The target is a HEPN domain-containing protein from Pseudomonadota.

Target sequence: MNVDDLMTKAAQAAESARALLTRGDADGACNRAYYAMFDAARAALRAAGHDVGKTHRGLLNAFNDLLVKDGPMPKETGRLLKHAEAFRYVADYSDNAVDLADARNMVEQAESFVMTVRSILERLAPDSDHAPDMGQR

Starting nanobody: DVQLVESGGGLVQAGGSLRLSCAASGFTFSEYDMYWGRQAPGKGREWVSGILKSGITTAYASSVKGRFTISRDNAKNTLYLQMNNLKPEDTALYYCARPSGYTLRGSYWGQGTQVTVSS

A model of the two together, with the target as the first chain:
């Protein structure tokens, strides 16, 4: 799955998360929000020419070490990805239903994460078919 | 034809404010997420802010968070950037962008509007 496919999958997952949140499905919304961020992080690593680890911890470490530290991604994106991993673990372990306020926060964080990653990857692309000559610098 | 036309740039003293506008035409504005970017003299391009097509979720670069506010008016096909407490390092050519759906290719960019902040 190439960078464009991963970003498309991430954006679609974020839209699904918002739709599920709107219907009151807090658990489903969080699930889709988590995978949206995970797929966007995979896209970013692949765009930078890095292998992506099999584990969520491996992915988180690579994203922070290679893309946030001395890299193009804002520190906030690393913190959002870490929060998403931690939140998912607690939700799975506790058996408690995710409340709607937590789900709303996760969806907003996923939307912000995907938007930020997409914007940075687009800026890093060498050319755009429709960009004005000045707009790419 | 997709067109994005920025306006509202100019010369302003540090601490001042400006409001940028981006008039969009040639597409259904309300169906697209929109971004602001900037390019300072001698620097690479920097993403500044983004807003979802719904207007609900926004995002900001850390250098502008708390000072800049992105907004949109889907009825007027216009994207805005309110810039407060401007600093000399905010001096740049500011441009709006429409991403090409979910892909990174084929994005449309405006020609930009110059913002110059004097100390």
């Amino acid at each position: 799955m190439n960078v464009d496919d991963l970003m498309t999958k991430a954006a679609q997952a974020a839209e699904s998360a918002r739709a599920l949140l709107t219907r009151g499905d807090a658990d489903g919304a969080c699930n889709r929000a988590y995978y949206a961020m995970f797929d966007a992080a995979r896209a970013a690593l692949r765009a930078a020419g890095h292998d992506v680890g099999k584990t969520h911890r491996g992915l988180l470490n690579a994203f922070n070490d290679l893309l946030v530290k001395d890299g193009p991604m804002p520190k906030e994106t690393g913190r959002l990805l870490k929060h998403a991993e931690a939140f998912r673990y607690v939700a799975d372990y506790s058996d408690n239903a995710v409340d709607l306020a937590d789900a709303r926060n996760m969806v907003e964080q996923a939307e912000s994460f995907v938007m930020t990653v997409r914007s940075i990857l687009e800026r890093l692309a060498p050319d755009s078919d429709h960009a004005p000559d000045m707009g790419q610098r | 034809d997709v067109q994005l036309v920025e306006s509202g740039g100019g010369l302003v003293q540090a601490g001042g404010s400006l409001r940028l506008s981006c008039a969009a035409s040639g597409f259904t504005f309300s169906e697209y997420d929109m971004y602001w970017g900037r390019q300072a003299p001698g620097k690479g391009r920097e993403w500044v802010s983004g807003i979802l097509k719904s207007g609900i979720t926004t995002a900001y670069a850390s250098s502008v968070k708390g000072r800049f506010t992105i907004s949109r008016d889907n009825a007027k096909n216009t994207l805005y950037l309110q810039m407060n407490n401007l600093k000399p390092e905010d001096t740049a050519l500011y441009y709006c962008a429409r991403p090409s759906g979910y892909t990174l290719r084929g994005s449309y960019w405006g020609q930009g509007t110059q913002v110059t902040v004097s100390s």

All structures and binding changes described here are computational predictions, not measurements.

The first candidate carries Y108T in the nanobody's CDR3, where the tyrosine rests against target H130. The modelled interaction gets weaker, so the starting nanobody remains the parent sequence, the best design so far. The mutant cannot be placed reliably, perhaps because threonine lacks the ring's reach.

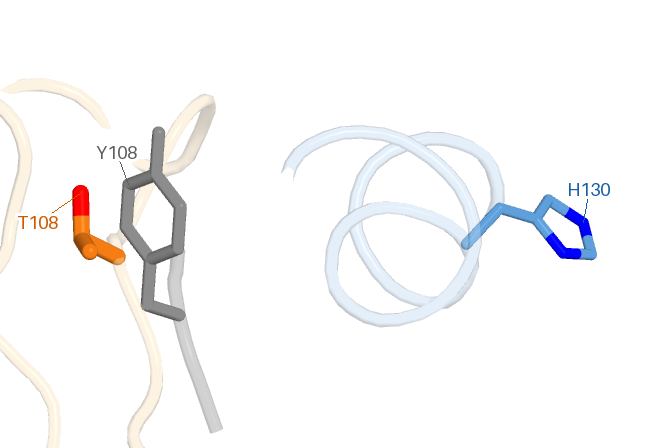
Y108T beside target H130, with the old side chain gray, the new one orange and target residues blue. Each close-up shows one of several predicted models, with close polar atoms joined by dashes; the discussion ignores those that don't recur across predictions.

S100N changes a CDR3 serine that only grazes target R118. The mutation is predicted to boost binding and enters the parent sequence. Asparagine makes the same marginal contact, leaving the gain unexplained.

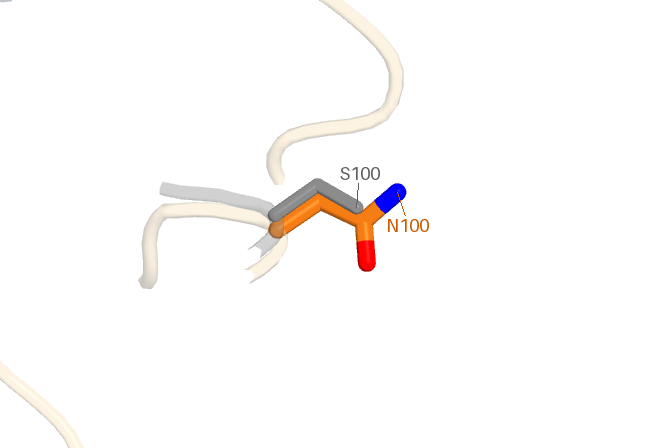
S100N, with no target residue close enough to draw.

L52F/P99Y replaces a CDR2 leucine lying against target E111 and M115 and a CDR3 proline against target R118. Predicted binding diminishes sharply, and the pair is dropped. No dependable complex emerges; either new ring may be too bulky.

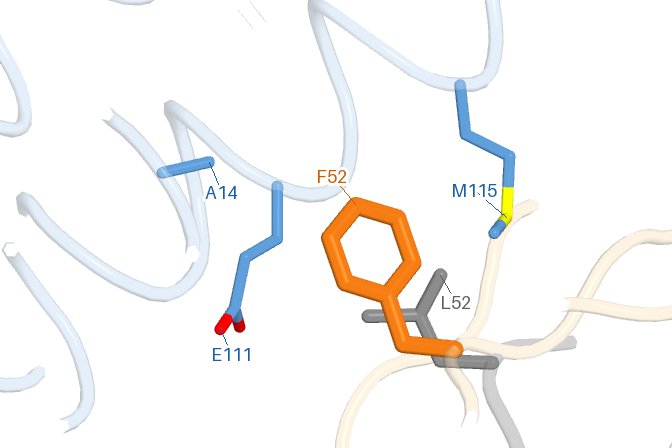
L52F with target A14, E111 and M115.

Y35F removes the hydroxyl from a CDR1 tyrosine that contacts target M115 and hydrogen-bonds to R118. The modelled interaction gets much weaker, so tyrosine stays. The binding mode becomes uncertain although the ring survives, which suggests that the polar group matters.

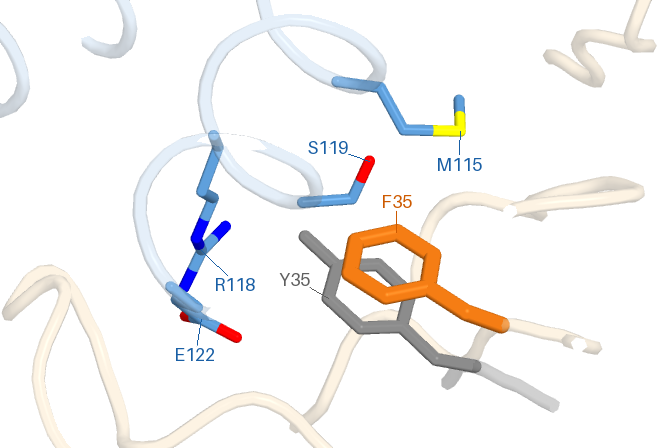
Y35F with target M115, R118, S119 and E122.

Y35H/S107R alters the same tyrosine and a CDR3 serine hydrogen-bonded to target E122. Predicted binding holds level, and the parent sequence stands. Histidine keeps the M115 contact without the bond to R118, while arginine forms a salt bridge with E122. Neighboring CDR3 contacts also rearrange, so gains and losses may cancel.

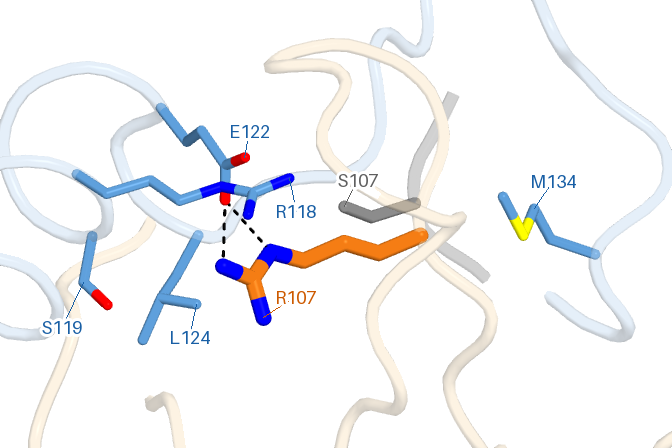
S107R with nearby target residues including R118 and E122.

In L104F/S107K, that serine changes along with a CDR3 leucine touching target R118 and L121. The pair is predicted to diminish binding greatly and is discarded. No clear docking arrangement results. Since position 107 has accommodated arginine, the rigid phenylalanine is the likelier cause, though neither mutation is tested alone.

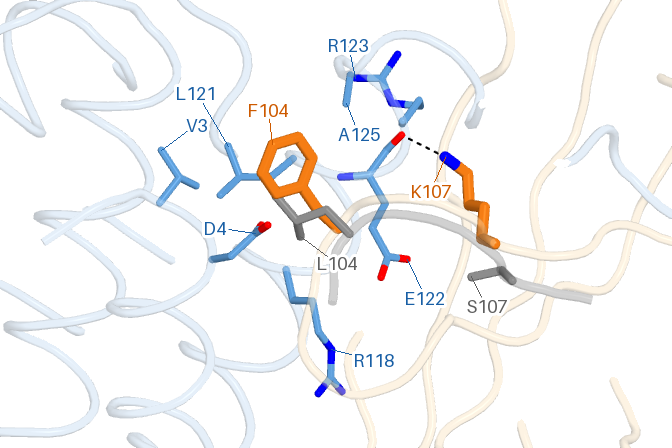
L104F/S107K with target residues including V3, R118, L121 and E122.

A59T enlarges a CDR2 alanine that sits against target M115. The modelled interaction weakens, and alanine is retained. The mutant's position is unresolved; a branched side chain may not fit where a methyl group does.

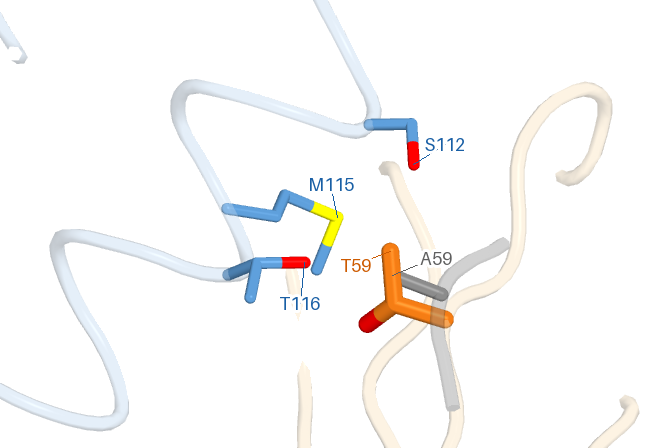
A59T with target S112, M115 and T116.

P99Q exchanges the proline lying against target R118. This candidate has a stronger modelled interaction and becomes the parent sequence. Glutamine keeps the contact and adds a hydrogen bond to R118, which proline's side chain cannot offer and which plausibly helps. Among other adjustments, binder Y35 bonds to target E122, while binder W47 leaves target T116.

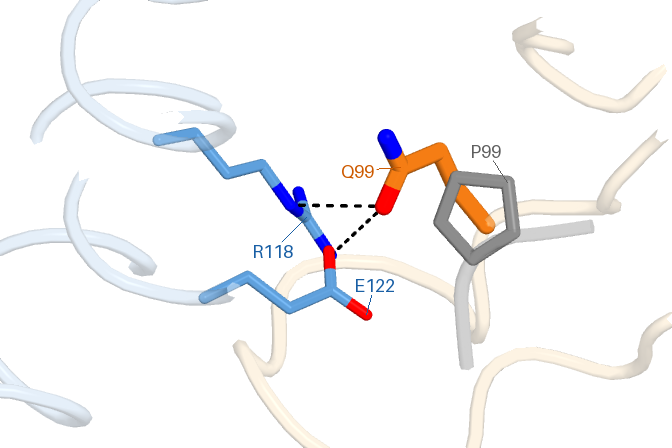
P99Q with target R118 and E122.

Y35H/Y108T replaces two tyrosines, the first now bonded to target E122 and the second resting on target P132. Together the mutations are predicted to boost binding, and both are kept. Histidine meets target M115, while threonine has no lasting partner. The nanobody shifts, restoring its W47 contact with target T116 but losing its K53 salt bridge to target E15 and its W109 contact with target A131. The changed seating may explain why mutations that brought no benefit earlier now help as a pair.

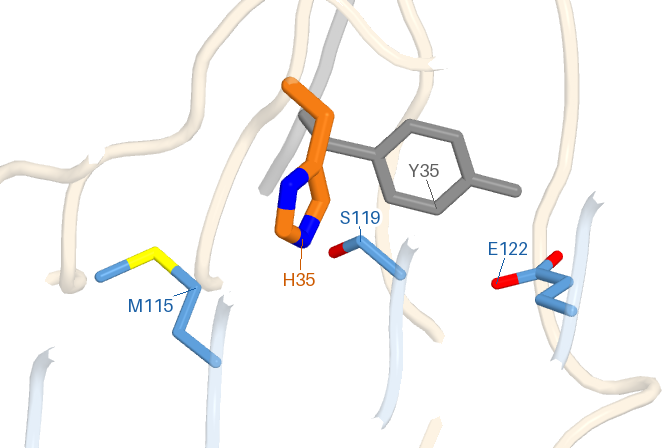
Y35H with target M115, S119 and E122.

G50W puts tryptophan in place of a CDR2 glycine that skims target M115. The modelled interaction becomes far weaker, and glycine remains. No convincing complex forms, probably because the indole has too little room against the target helix.

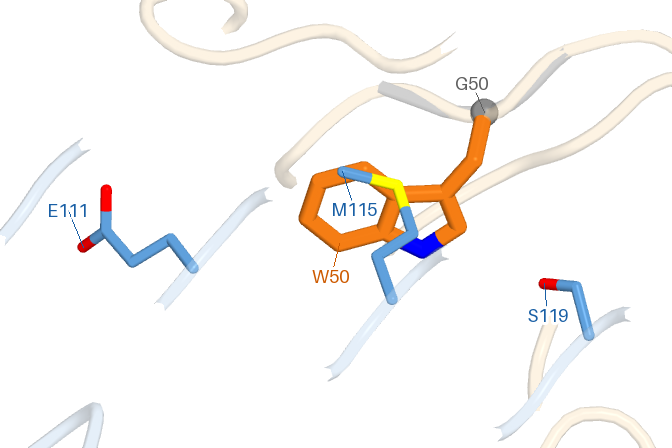
G50W laid onto the parent sequence's pose, with target E111, M115 and S119.

T58A/L104V trims two side chains. The CDR2 threonine lightly brushes target S112 and M115; the leucine contacts target V3, R118 and L121 and bonds to D4 through its backbone. The modelled interaction gets stronger, giving a new parent sequence. Alanine still brushes S112, and valine keeps all the leucine's partners but R118. Binder D33 and W47 gain contacts with target M115 and R123, respectively, and binder K53 regains target E15, although a salt bridge to target E76 and hydrogen bonds to R118 disappear. Smaller side chains may let the surfaces settle together, but neither mutation can be credited alone.

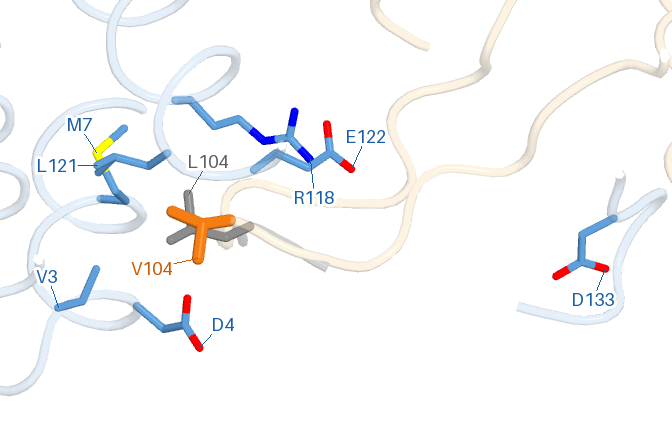
L104V with target residues including V3, D4, R118 and L121.

H35V replaces the histidine lying against target M115. It is predicted to diminish binding and is set aside. Valine only just reaches target S119, and binder W47 and Y102 lose contacts. Taken with the phenylalanine result, this suggests that position 35 needs both a ring and polarity.

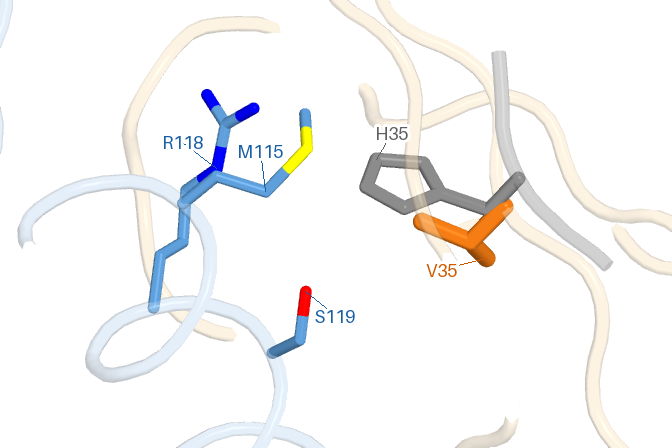
H35V with target M115, R118 and S119.

D33I changes a CDR1 aspartate that also touches target M115. Predicted binding falls steeply, so aspartate stays. With no trustworthy placement the cause is unclear, though the carboxylate may support the loop's shape or favor exposure to water.

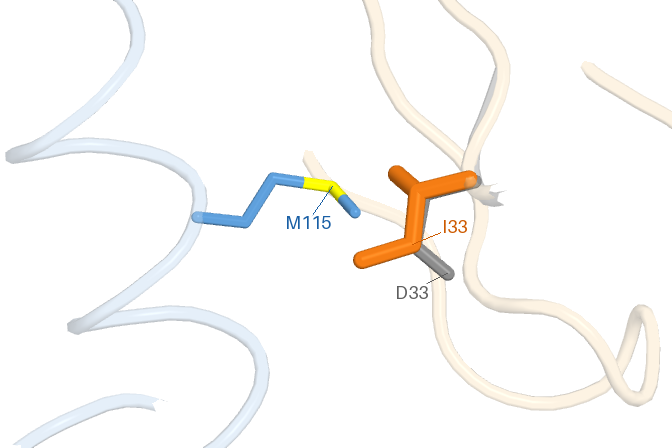
D33I laid onto the parent sequence's pose, with target M115.

T108Y restores tyrosine where threonine makes a glancing contact with target D133. The modelled interaction is essentially unchanged, and threonine is retained. The ring lies against target D133 and M134, while binder W47 loses target R123. Contact with this target loop apparently adds little in the present background.

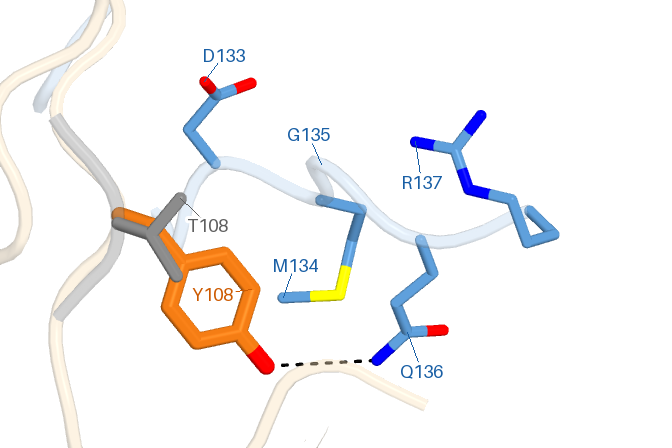
T108Y beside the target stretch from D133 to R137.

S107N replaces the serine hydrogen-bonded to target E122. Predicted binding stays about the same, and the mutation is not adopted. Asparagine bonds to target R118 instead. Binder R45 and K65 gain salt bridges to target E122 and E76, and binder W47 loses target R123, in what seems an even trade.

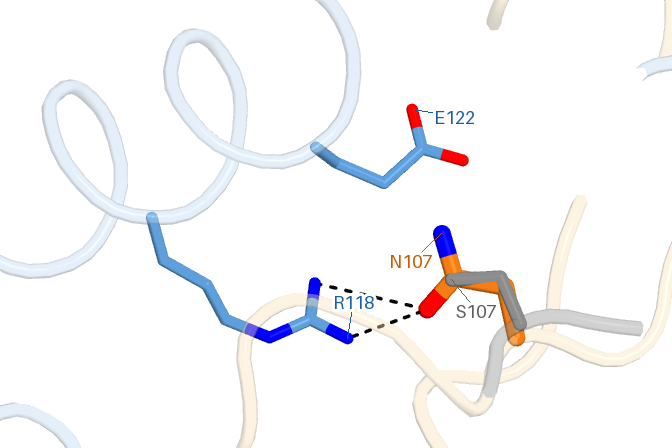
S107N with target R118 and E122.

V104A shortens the valine that touches target V3 and L121 and makes a backbone bond to D4. The modelled interaction is about as strong as before, so valine stays. Alanine gives up V3 and D4 but contacts L121 and E122, and a new bond from binder S107 to target R118 may help compensate.

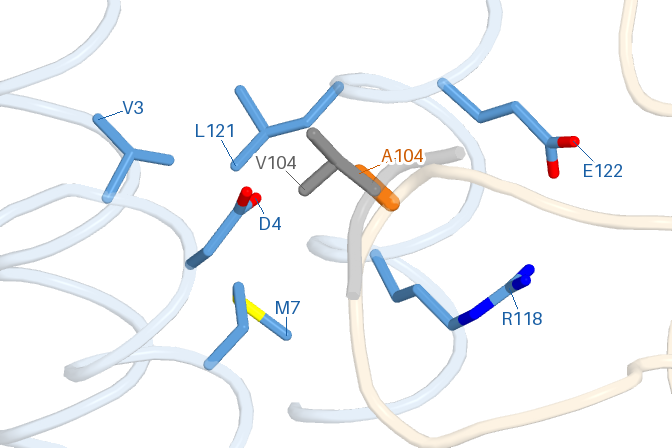
V104A with target residues including V3, D4, L121 and E122.

K53Y replaces the CDR2 lysine that forms a salt bridge with target E15. This mutation is predicted to diminish binding severely and is not kept. The nanobody finds no well-defined position, plausibly because a bulky, neutral ring cannot reproduce the charge pairing.

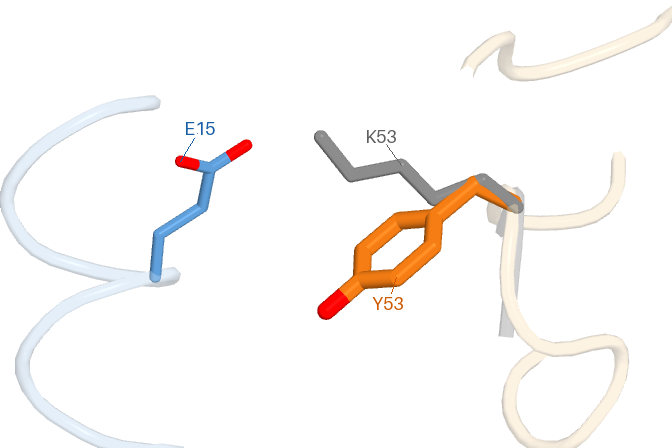
K53Y laid onto the parent sequence's pose, with target E15.

The best design overall carries Y35H/T58A/P99Q/S100N/L104V/Y108T. Its interface is confidently predicted, and its modelled interaction is far stronger than that of the starting nanobody.

Final sequence: DVQLVESGGGLVQAGGSLRLSCAASGFTFSEYDMHWGRQAPGKGREWVSGILKSGITAAYASSVKGRFTISRDNAKNTLYLQMNNLKPEDTALYYCARQNGYTVRGSTWGQGTQVTVSS

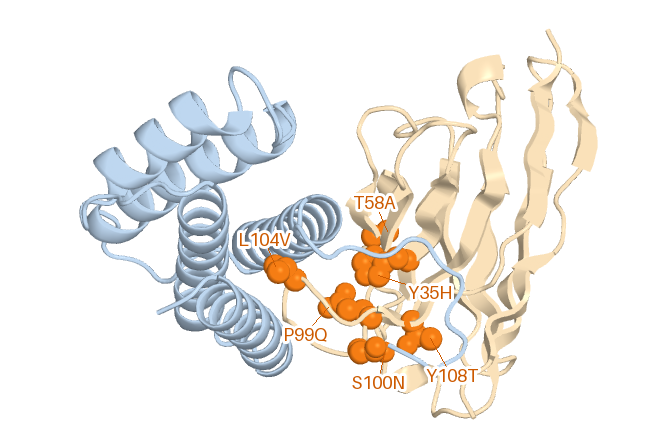
The final complex, with the target pale blue, the binder pale orange and side chains that differ from the start as orange spheres.

The predictions favor a binder that fits closely along the target helix from E111 to R123. Binder D33, H35, L52 and A59 surround target M115, flanked by binder T57 at target E111 and S112 and framework W47 across target T116, S119 and R123. Here the preferred side chains are aspartate at 33, a polar ring at 35 and small residues at 50 and 59. Target E15 is met by binder K53's positive charge and a hydrogen bond from binder Y102, which also covers target T8, A11 and Q12.

In CDR3, the predictions favor glutamine at 99 beside target R118, asparagine at 100, a compact aliphatic residue at 104 against target L121, and a hydrogen-bonding residue at 107. Position 108 accepts threonine or tyrosine in the final background. The models argue against added bulk at 50 or 59, purely hydrophobic replacements at 33 or 35, and tyrosine at 53. Aromatic rings at 52, 99 and 104 also look unfavorable, although that evidence comes only from paired mutations.